# Fitting a helical minibinder to ribosomal protein uS19c

This site on small ribosomal subunit protein uS19c poses a mixed chemical problem. Its strands present nonpolar and aromatic side chains alongside polar backbone groups, while the surrounding loops carry charge. A binder has to cover the nonpolar surface without leaving buried polar groups unpaired.

Target sequence: MARSSKRGPFVANHLIREIRNLNIQKKRKLITTWSRASAIVPIMIGHTIAVHNGREHLPIYVTDRMVGHKLGEFVPTRNFRGHAKSDKGSRR

Starting 64-residue minibinder: DEELQRLISIFLQLKRFGRRYSKENGRNAEFYRGNLEAFFEGIAKKFGLSDEELERLIEEKENQ

The predicted pose of the binder on its target:
């Protein structure tokens, strides 16, 4: 299996393609994606990406300080604290 | 000009979503406020606008 050993960030191909397409057209519009696991990379800076949270797409504006983080880190699911604490009662 | 108007429209969409999201999930209001501020600064810098000039343009768009 591939490891997260500094091989570079994972970015969904459709997201990269859409950003490149917008850059070619020299336009900015709201980019929608379901790929919460995609990393934020420099070509995304200045774009607004709407990331799905399981219910709806929430827009975020990509800044250079966000590079290296994943899109899902900025779009919480309905389970604000659940992932860290509530794999069902183990936190007691 | 046209891009400026498009970016202001997207800014207002983000503001509207952030406002609704804050009502529903107050714990993340700080992120959306900071994100909105960063977007504002990015537009102002790109177009060489003062904060007051951009605020006026946004307000005009919002009231249309």
């Amino acid at each position: 299996m591939a490891r997260s050993s500094k091989r570079g960030p994972f970015v969904a191909n459709h997201l990269i393609r859409e950003i490149r397409n917008l850059n070619i057209q020299k336009k900015r519009k709201l980019i929608t994606t379901w790929s919460r696991a995609s990393a934020i990379v420099p070509i995304m800076i200045g774009h607004t990406i709407a990331v799905h949270n399981g219910r709806e797409h929430l827009p975020i504006y990509v800044t250079d300080r966000m590079v290296g983080h994943k899109l899902g880190e900025f779009v919480p699911t309905r389970n604000f604290r659940g992932h860290a604490k509530s794999d069902k009662g183990s936190r007691r | 000009d046209e891009e400026l108007q498009r970016l202001i429209s997207i800014f207002l969409q983000l503001k509207r979503f952030g406002r609704r999201y804050s009502k529903e999930n107050g714990r993340n209001a700080e992120f959306y406020r900071g994100n909105l501020e960063a977007f504002f600064e990015g537009i102002a810098k790109k177009f060489g606008l003062s904060d007051e000039e951009l605020e006026r343009l946004i307000e005009e768009k919002e009231n249309q």

All structures and outcomes here were computed, and none came from a binding measurement. In the starting model, binder helix 1 ran past target K29, T48, P59 and E56, while helix 2 met target Y61, F74 and F80. Each step was made from, and compared with, the best design so far, called the parent. Residues belong to the binder unless marked as the target's.

## Step 1: E3D+R6V+L7M+F39W

E3D+R6V+L7M+F39W ranked worse than the start and was dropped. In the parent, E3, R6 and L7 grazed the loop around target R28, and F39 rested against target Y61. The variant could not be placed reliably. Tryptophan may have been too bulky at position 39, but its effect was not isolated.

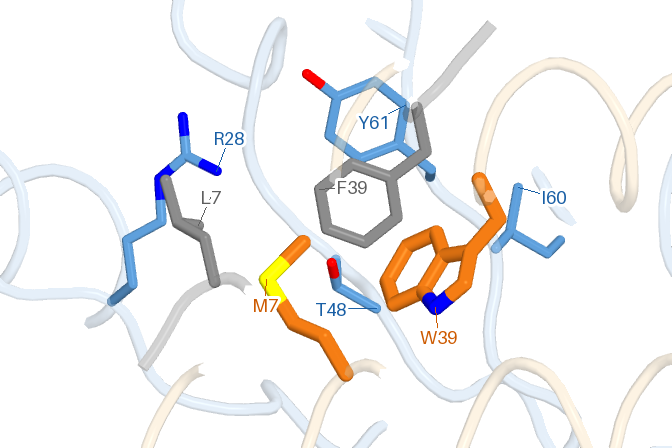
F39W and L7M near target R28, T48, I60 and Y61, with old side chains gray, new ones orange and target residues blue. Throughout, dashed lines are the polar contacts of just the one model drawn; only those that persist from model to model count as bonds in the text.

## Step 2: L14F+F39I

L14F+F39I was computed to be unfavorable, so the start remained the parent. L14 had lain against target P59 and F39 against target Y61, and the variant's binding geometry was uncertain. Both replacements were nonpolar, which suggests that shape mattered at one or both positions.

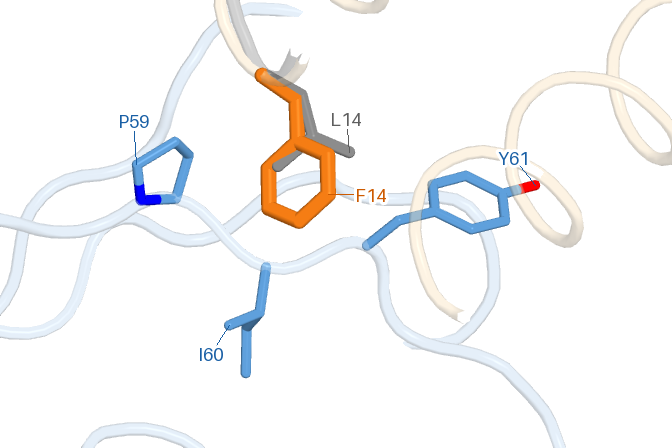
L14F laid onto the parent's pose, with target P59, I60 and Y61.

## Step 3: L14V+R27F

With L14V+R27F the modelled interface improved, and the variant became the parent. Valine kept the contact with target P59, whereas F27 lost the arginine's contact with target F80. Elsewhere, R6 reached target K29, and Y21 exchanged target P76 for packing and a hydrogen bond with target E56. That rearrangement may explain the gain, though neither substitution can be credited alone.

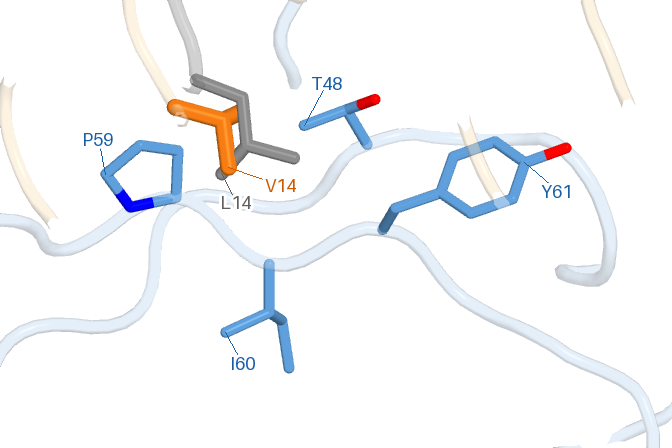
L14V among target T48, P59, I60 and Y61.

## Step 4: Y21Q

Predicted affinity decreased with Y21Q, which was not kept. On helix 1, the tyrosine had hydrogen-bonded to target E56 and lain against target E56, L58 and F80. Glutamine found no lasting partner. In this parent, the smaller, more flexible amide apparently could not replace the ring's reach and surface.

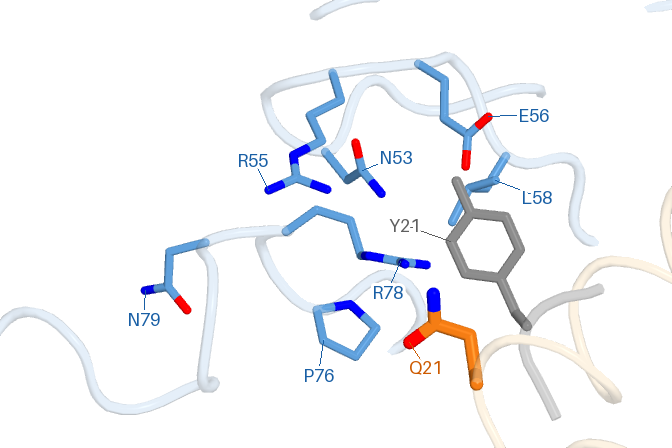
Y21Q with nearby target residues, including E56, L58 and P76.

## Step 5: E3D+N25Y+G26P+N35Q

The combination E3D+N25Y+G26P+N35Q ranked worse and was set aside. The shorter D3 lost a hydrogen bond to the backbone of target R28 and contact with target K27. Q35 still bonded to the backbone of target Y61 but no longer packed against that residue, and Y21 shifted from target E56 to P76. P26 made no stable contact. A new hydrogen bond from Y25, in the binder's loop, to target R78 apparently did not offset the losses.

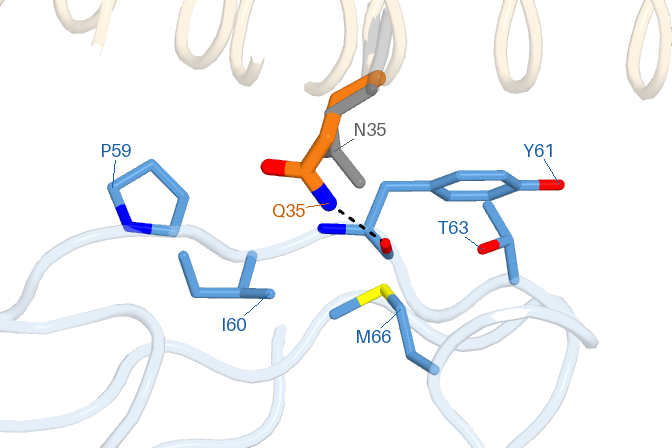
N35Q beside target P59, I60, Y61, T63 and M66.

## Step 6: F39M

F39M left the ranking essentially unchanged, and the parent stayed. Methionine leaned on target Y61 as phenylalanine had, so this contact did not seem to require an aromatic ring. R6 also came near the like charge of target K27.

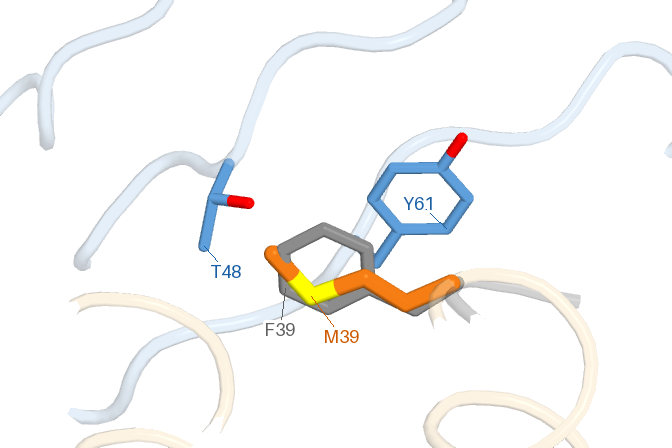
F39M next to target T48 and Y61.

## Step 7: Y21S+N25V+N35K+G42V

Y21S+N25V+N35K+G42V was predicted to destabilize the complex severely and was discarded. No dependable pose emerged. The substitutions removed both Y21, which bonded to target E56, and N35, which bonded to the backbone of target Y61. They also added bulk where G42 skimmed target Y61, while N25 had only brushed target N79. Several of these changes could have contributed.

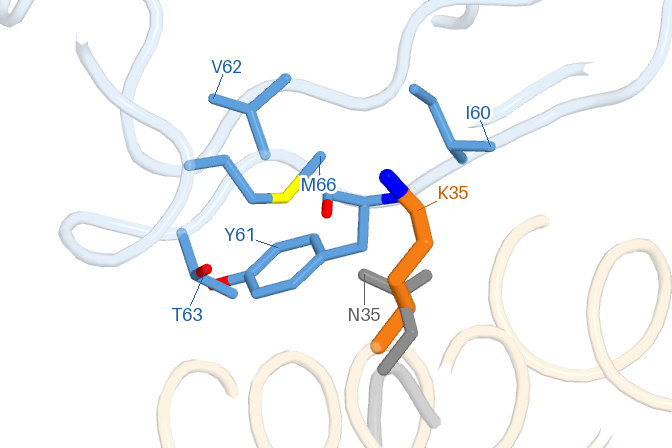
N35K superimposed on the parent's pose, with target I60, Y61, V62, T63 and M66.

## Step 8: Q13I+F17A

Q13I+F17A ranked better and was carried forward. I13 lightly touched target L30 and P59, where glutamine had grazed only L30. A17 kept the contact with target P59 but gave up target L58, and R6 left target K29. These contacts do not readily explain the gain. Possibly the smaller alanine, which also favors helices, let helix 1 sit more comfortably against the strand.

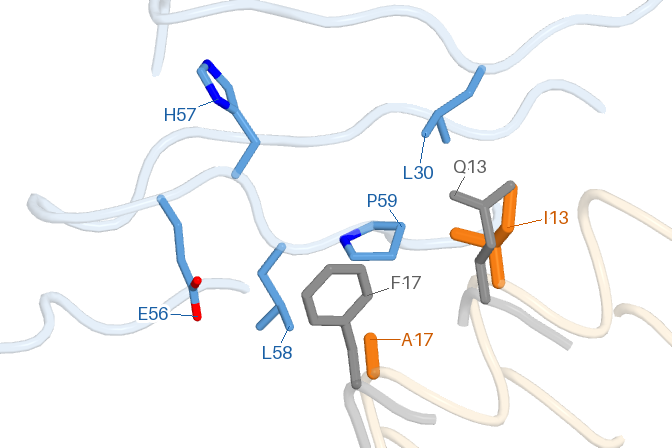
F17A and Q13I facing target L30, E56, H57, L58 and P59.

## Step 9: R20P+Y32G

The modelled interface deteriorated sharply with R20P+Y32G, and the pair was rejected. Y32 had covered target L58 and P59 and hydrogen-bonded to the latter's backbone, while R20 had only a marginal contact with target E56. The variant had no trustworthy placement. Glycine removed the tyrosine's side chain, and both glycine and proline tend to disrupt helices, so the binder's fold may have suffered too.

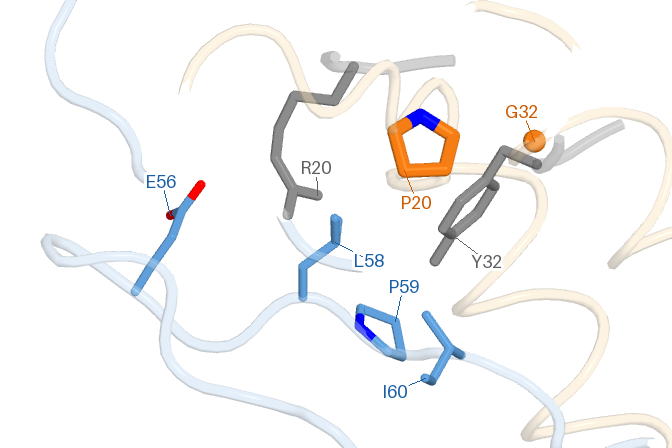
Y32G and R20P overlaid on the parent's pose, with target E56, L58, P59 and I60.

## Step 10: E3D+L7Q+G34E+F39M

E3D+L7Q+G34E+F39M was computed to be roughly neutral and was not adopted. D3 kept the hydrogen bond to the backbone of target R28 and met target K27, Q7 stayed against target R28, and M39 against target Y61. E34 formed a salt bridge with target R65, and R6, I10 and I13 gained packing. The added contacts brought no net benefit, perhaps partly because pairing charges costs them their interactions with water.

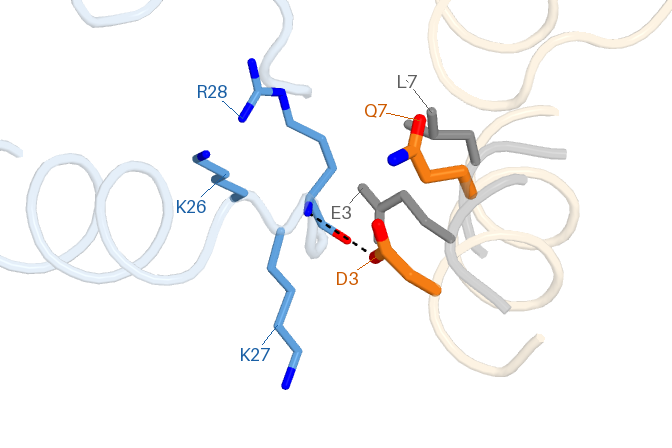
E3D and L7Q along target K26, K27 and R28.

## Step 11: V14L

Restoring leucine through V14L ranked worse, so the parent kept valine. L14 reached target I60 as well as P59, and I13 settled against target P59. The contacts grew while the ranking fell, and they do not account for this result.

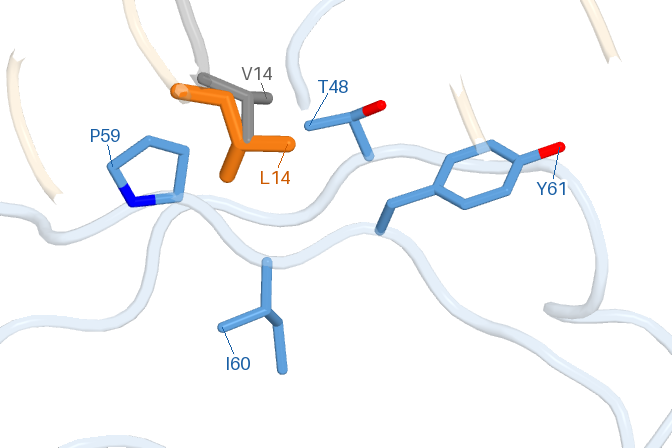
V14L with target T48, P59, I60 and Y61.

## Step 12: V14L+Y21Q+N28M+F39M

Predicted affinity increased with V14L+Y21Q+N28M+F39M, which became the parent. M28, on helix 2, lay against target P76, whereas asparagine had lacked a steady partner. L14 and F31 both gained target I60, I13 closed on target P59, and M39 stayed on target Y61. Q21 kept target L58 but lost target E56, and Y32 lost target L58.

Alone in earlier parents, V14L and Y21Q had been unfavorable and F39M neutral. The nonpolar contact between methionine and the target's proline ring is therefore a plausible source of the gain. However, N28M was never tried alone, and the substitutions may have depended on one another.

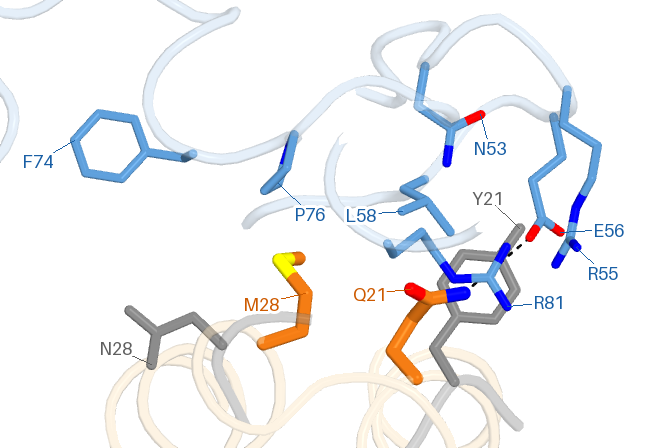
Y21Q and N28M amid target residues including E56, L58, F74 and P76.

## Step 13: F31M

F31M made little difference to the ranking, and phenylalanine was retained. Its ring had spanned target I60, M66 and F74, while methionine held only target I60. The broader coverage seemed dispensable, at least with another nonpolar side chain in its place.

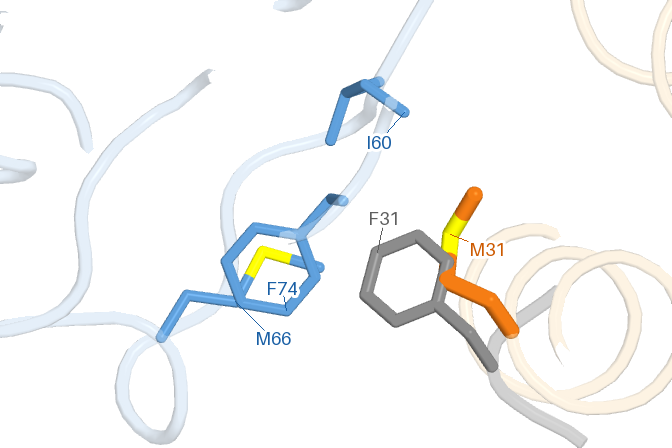
F31M opposite target I60, M66 and F74.

## Step 14: L7E

L7E was predicted to stabilize the complex and was kept. Both leucine and glutamate lay against target R28, and no salt bridge appeared. A reasonable inference is that negative charge suited the basic stretch from target K26 to K29 through longer-range attraction, while glutamate's methylene groups preserved the packing.

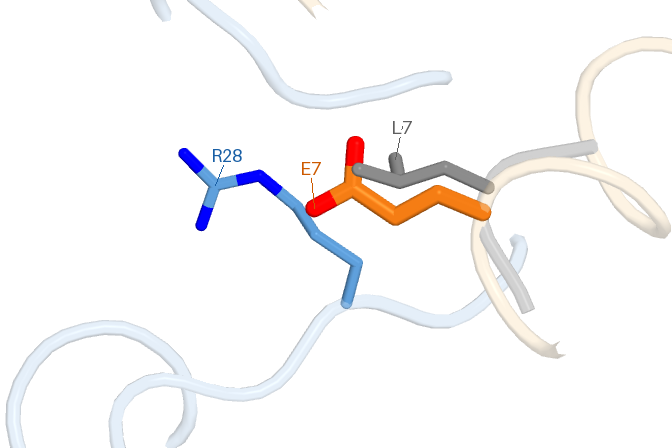
L7E alongside target R28.

## Step 15: I13L+F27E

I13L+F27E ranked level with the parent and was not taken forward. Leucine only brushed target L30 and P59, where isoleucine had packed more fully. Position 27 had no persistent target contact as either phenylalanine or glutamate, which may be why so large a chemical change was tolerated.

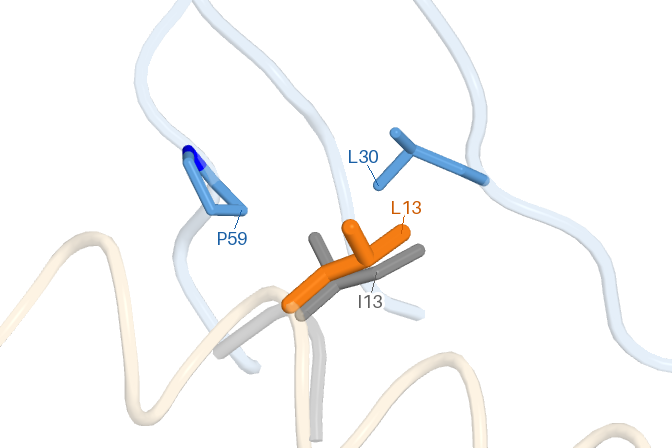
I13L near target L30 and P59.

## Step 16: I13L+N35W

I13L+N35W was computed to be strongly unfavorable and was dropped. The variant yielded no reliable bound structure. In the parent, I13 had met target L30 and P59, and N35 had fitted against target Y61 while bonding to its backbone. Because I13L was tolerated in step 15, N35W was the likelier cause: a bulky indole probably could not occupy the small amide's place.

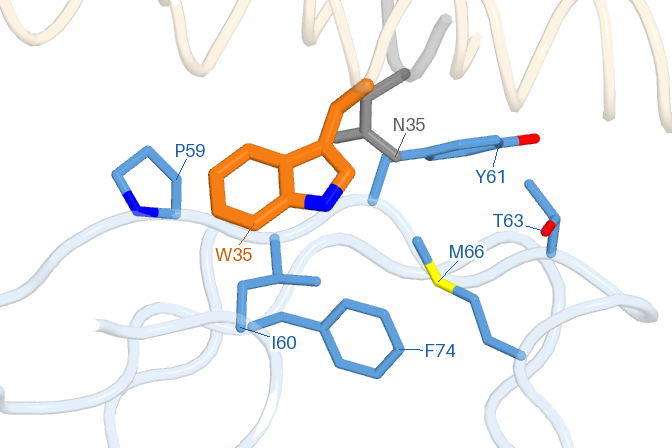
N35W with target P59, I60, Y61, T63, M66 and F74.

## Step 17: R6L+Q21V+N25E+A38I

With R6L+Q21V+N25E+A38I, predicted affinity decreased, and the parent stood. L6 kept little of the arginine's contact with target R28, and E25 lost a faint contact with target R81. V21 remained on target L58, while I38 extended from target Y61 to T63. Looser packing at position 6 or crowding at 38 could have been responsible, but neither was tested separately.

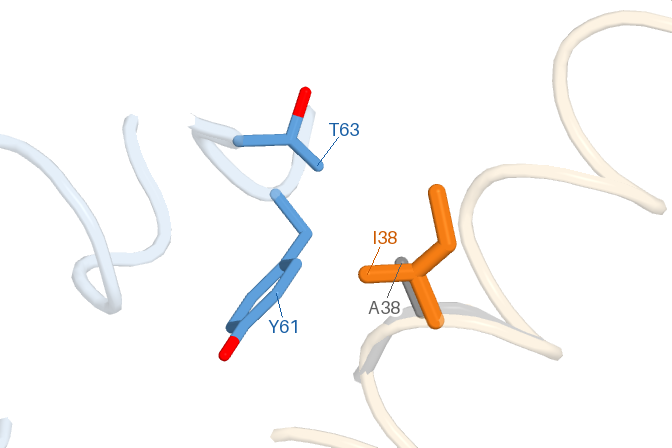
A38I beside target Y61 and T63.

## Step 18: F27E

F27E alone left predicted affinity about where it was and was not adopted. Glutamate made glancing contact with target F80, where phenylalanine had held no steady partner. As in step 15, the aromatic ring appeared to offer no particular advantage.

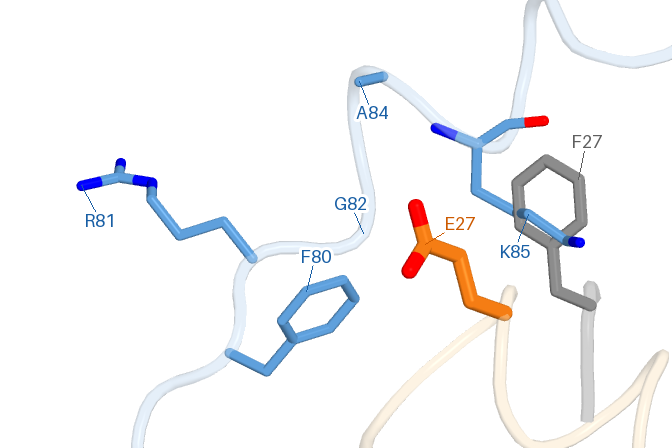
F27E near target F80, R81, G82, A84 and K85.

## The resulting design: L7E+Q13I+F17A+Y21Q+R27F+N28M+F39M

The best design overall came from step 14 and incorporated steps 3, 8 and 12, with position 14 back at leucine. It ranked far better than the start, and its interface was predicted with confidence.

Final sequence: DEELQREISIFLILKRAGRRQSKENGFMAEFYRGNLEAMFEGIAKKFGLSDEELERLIEEKENQ

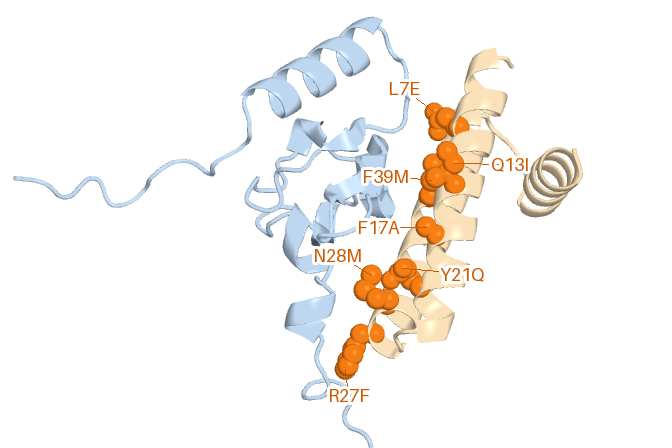
The whole final complex, with the target pale blue, the binder pale orange and side chains that differ from the start as orange spheres.

## What the predictions favor

The predictions favor nonpolar coverage of the target strand from L58 to Y61 and its neighbors. On helix 1, I10 met target R28, K29 and T48, while I13, L14 and a small A17 gathered around target P59. On helix 2, A38 and M39 covered target Y61, F31 reached target I60, M66 and F74, and M28 met target P76. Phenylalanine and methionine served about equally at positions 31 and 39.

Within that surface, the models favor keeping Y32 and N35, which hydrogen-bonded to the backbone of target P59 and Y61, respectively. Every variant that replaced either ranked worse, although each carried other substitutions too. At the edges, glutamate at position 7 suited the target's basic loop, and R20 paired with target E56. K46 remained near the like charge of target R28 and was never varied.

The predictions argue against longer or bulkier side chains at position 35 and against proline or glycine at positions 20 and 32. More tentatively, they disfavor phenylalanine at 14 and tryptophan or isoleucine at 39. Positions 14 and 21 are best judged together with their neighbors, since substitutions that were unfavorable alone appeared in a favorable combination. Added contacts did not reliably raise predicted affinity, so the safer aim is close nonpolar fit around the strand with the hydrogen bonds to its backbone preserved.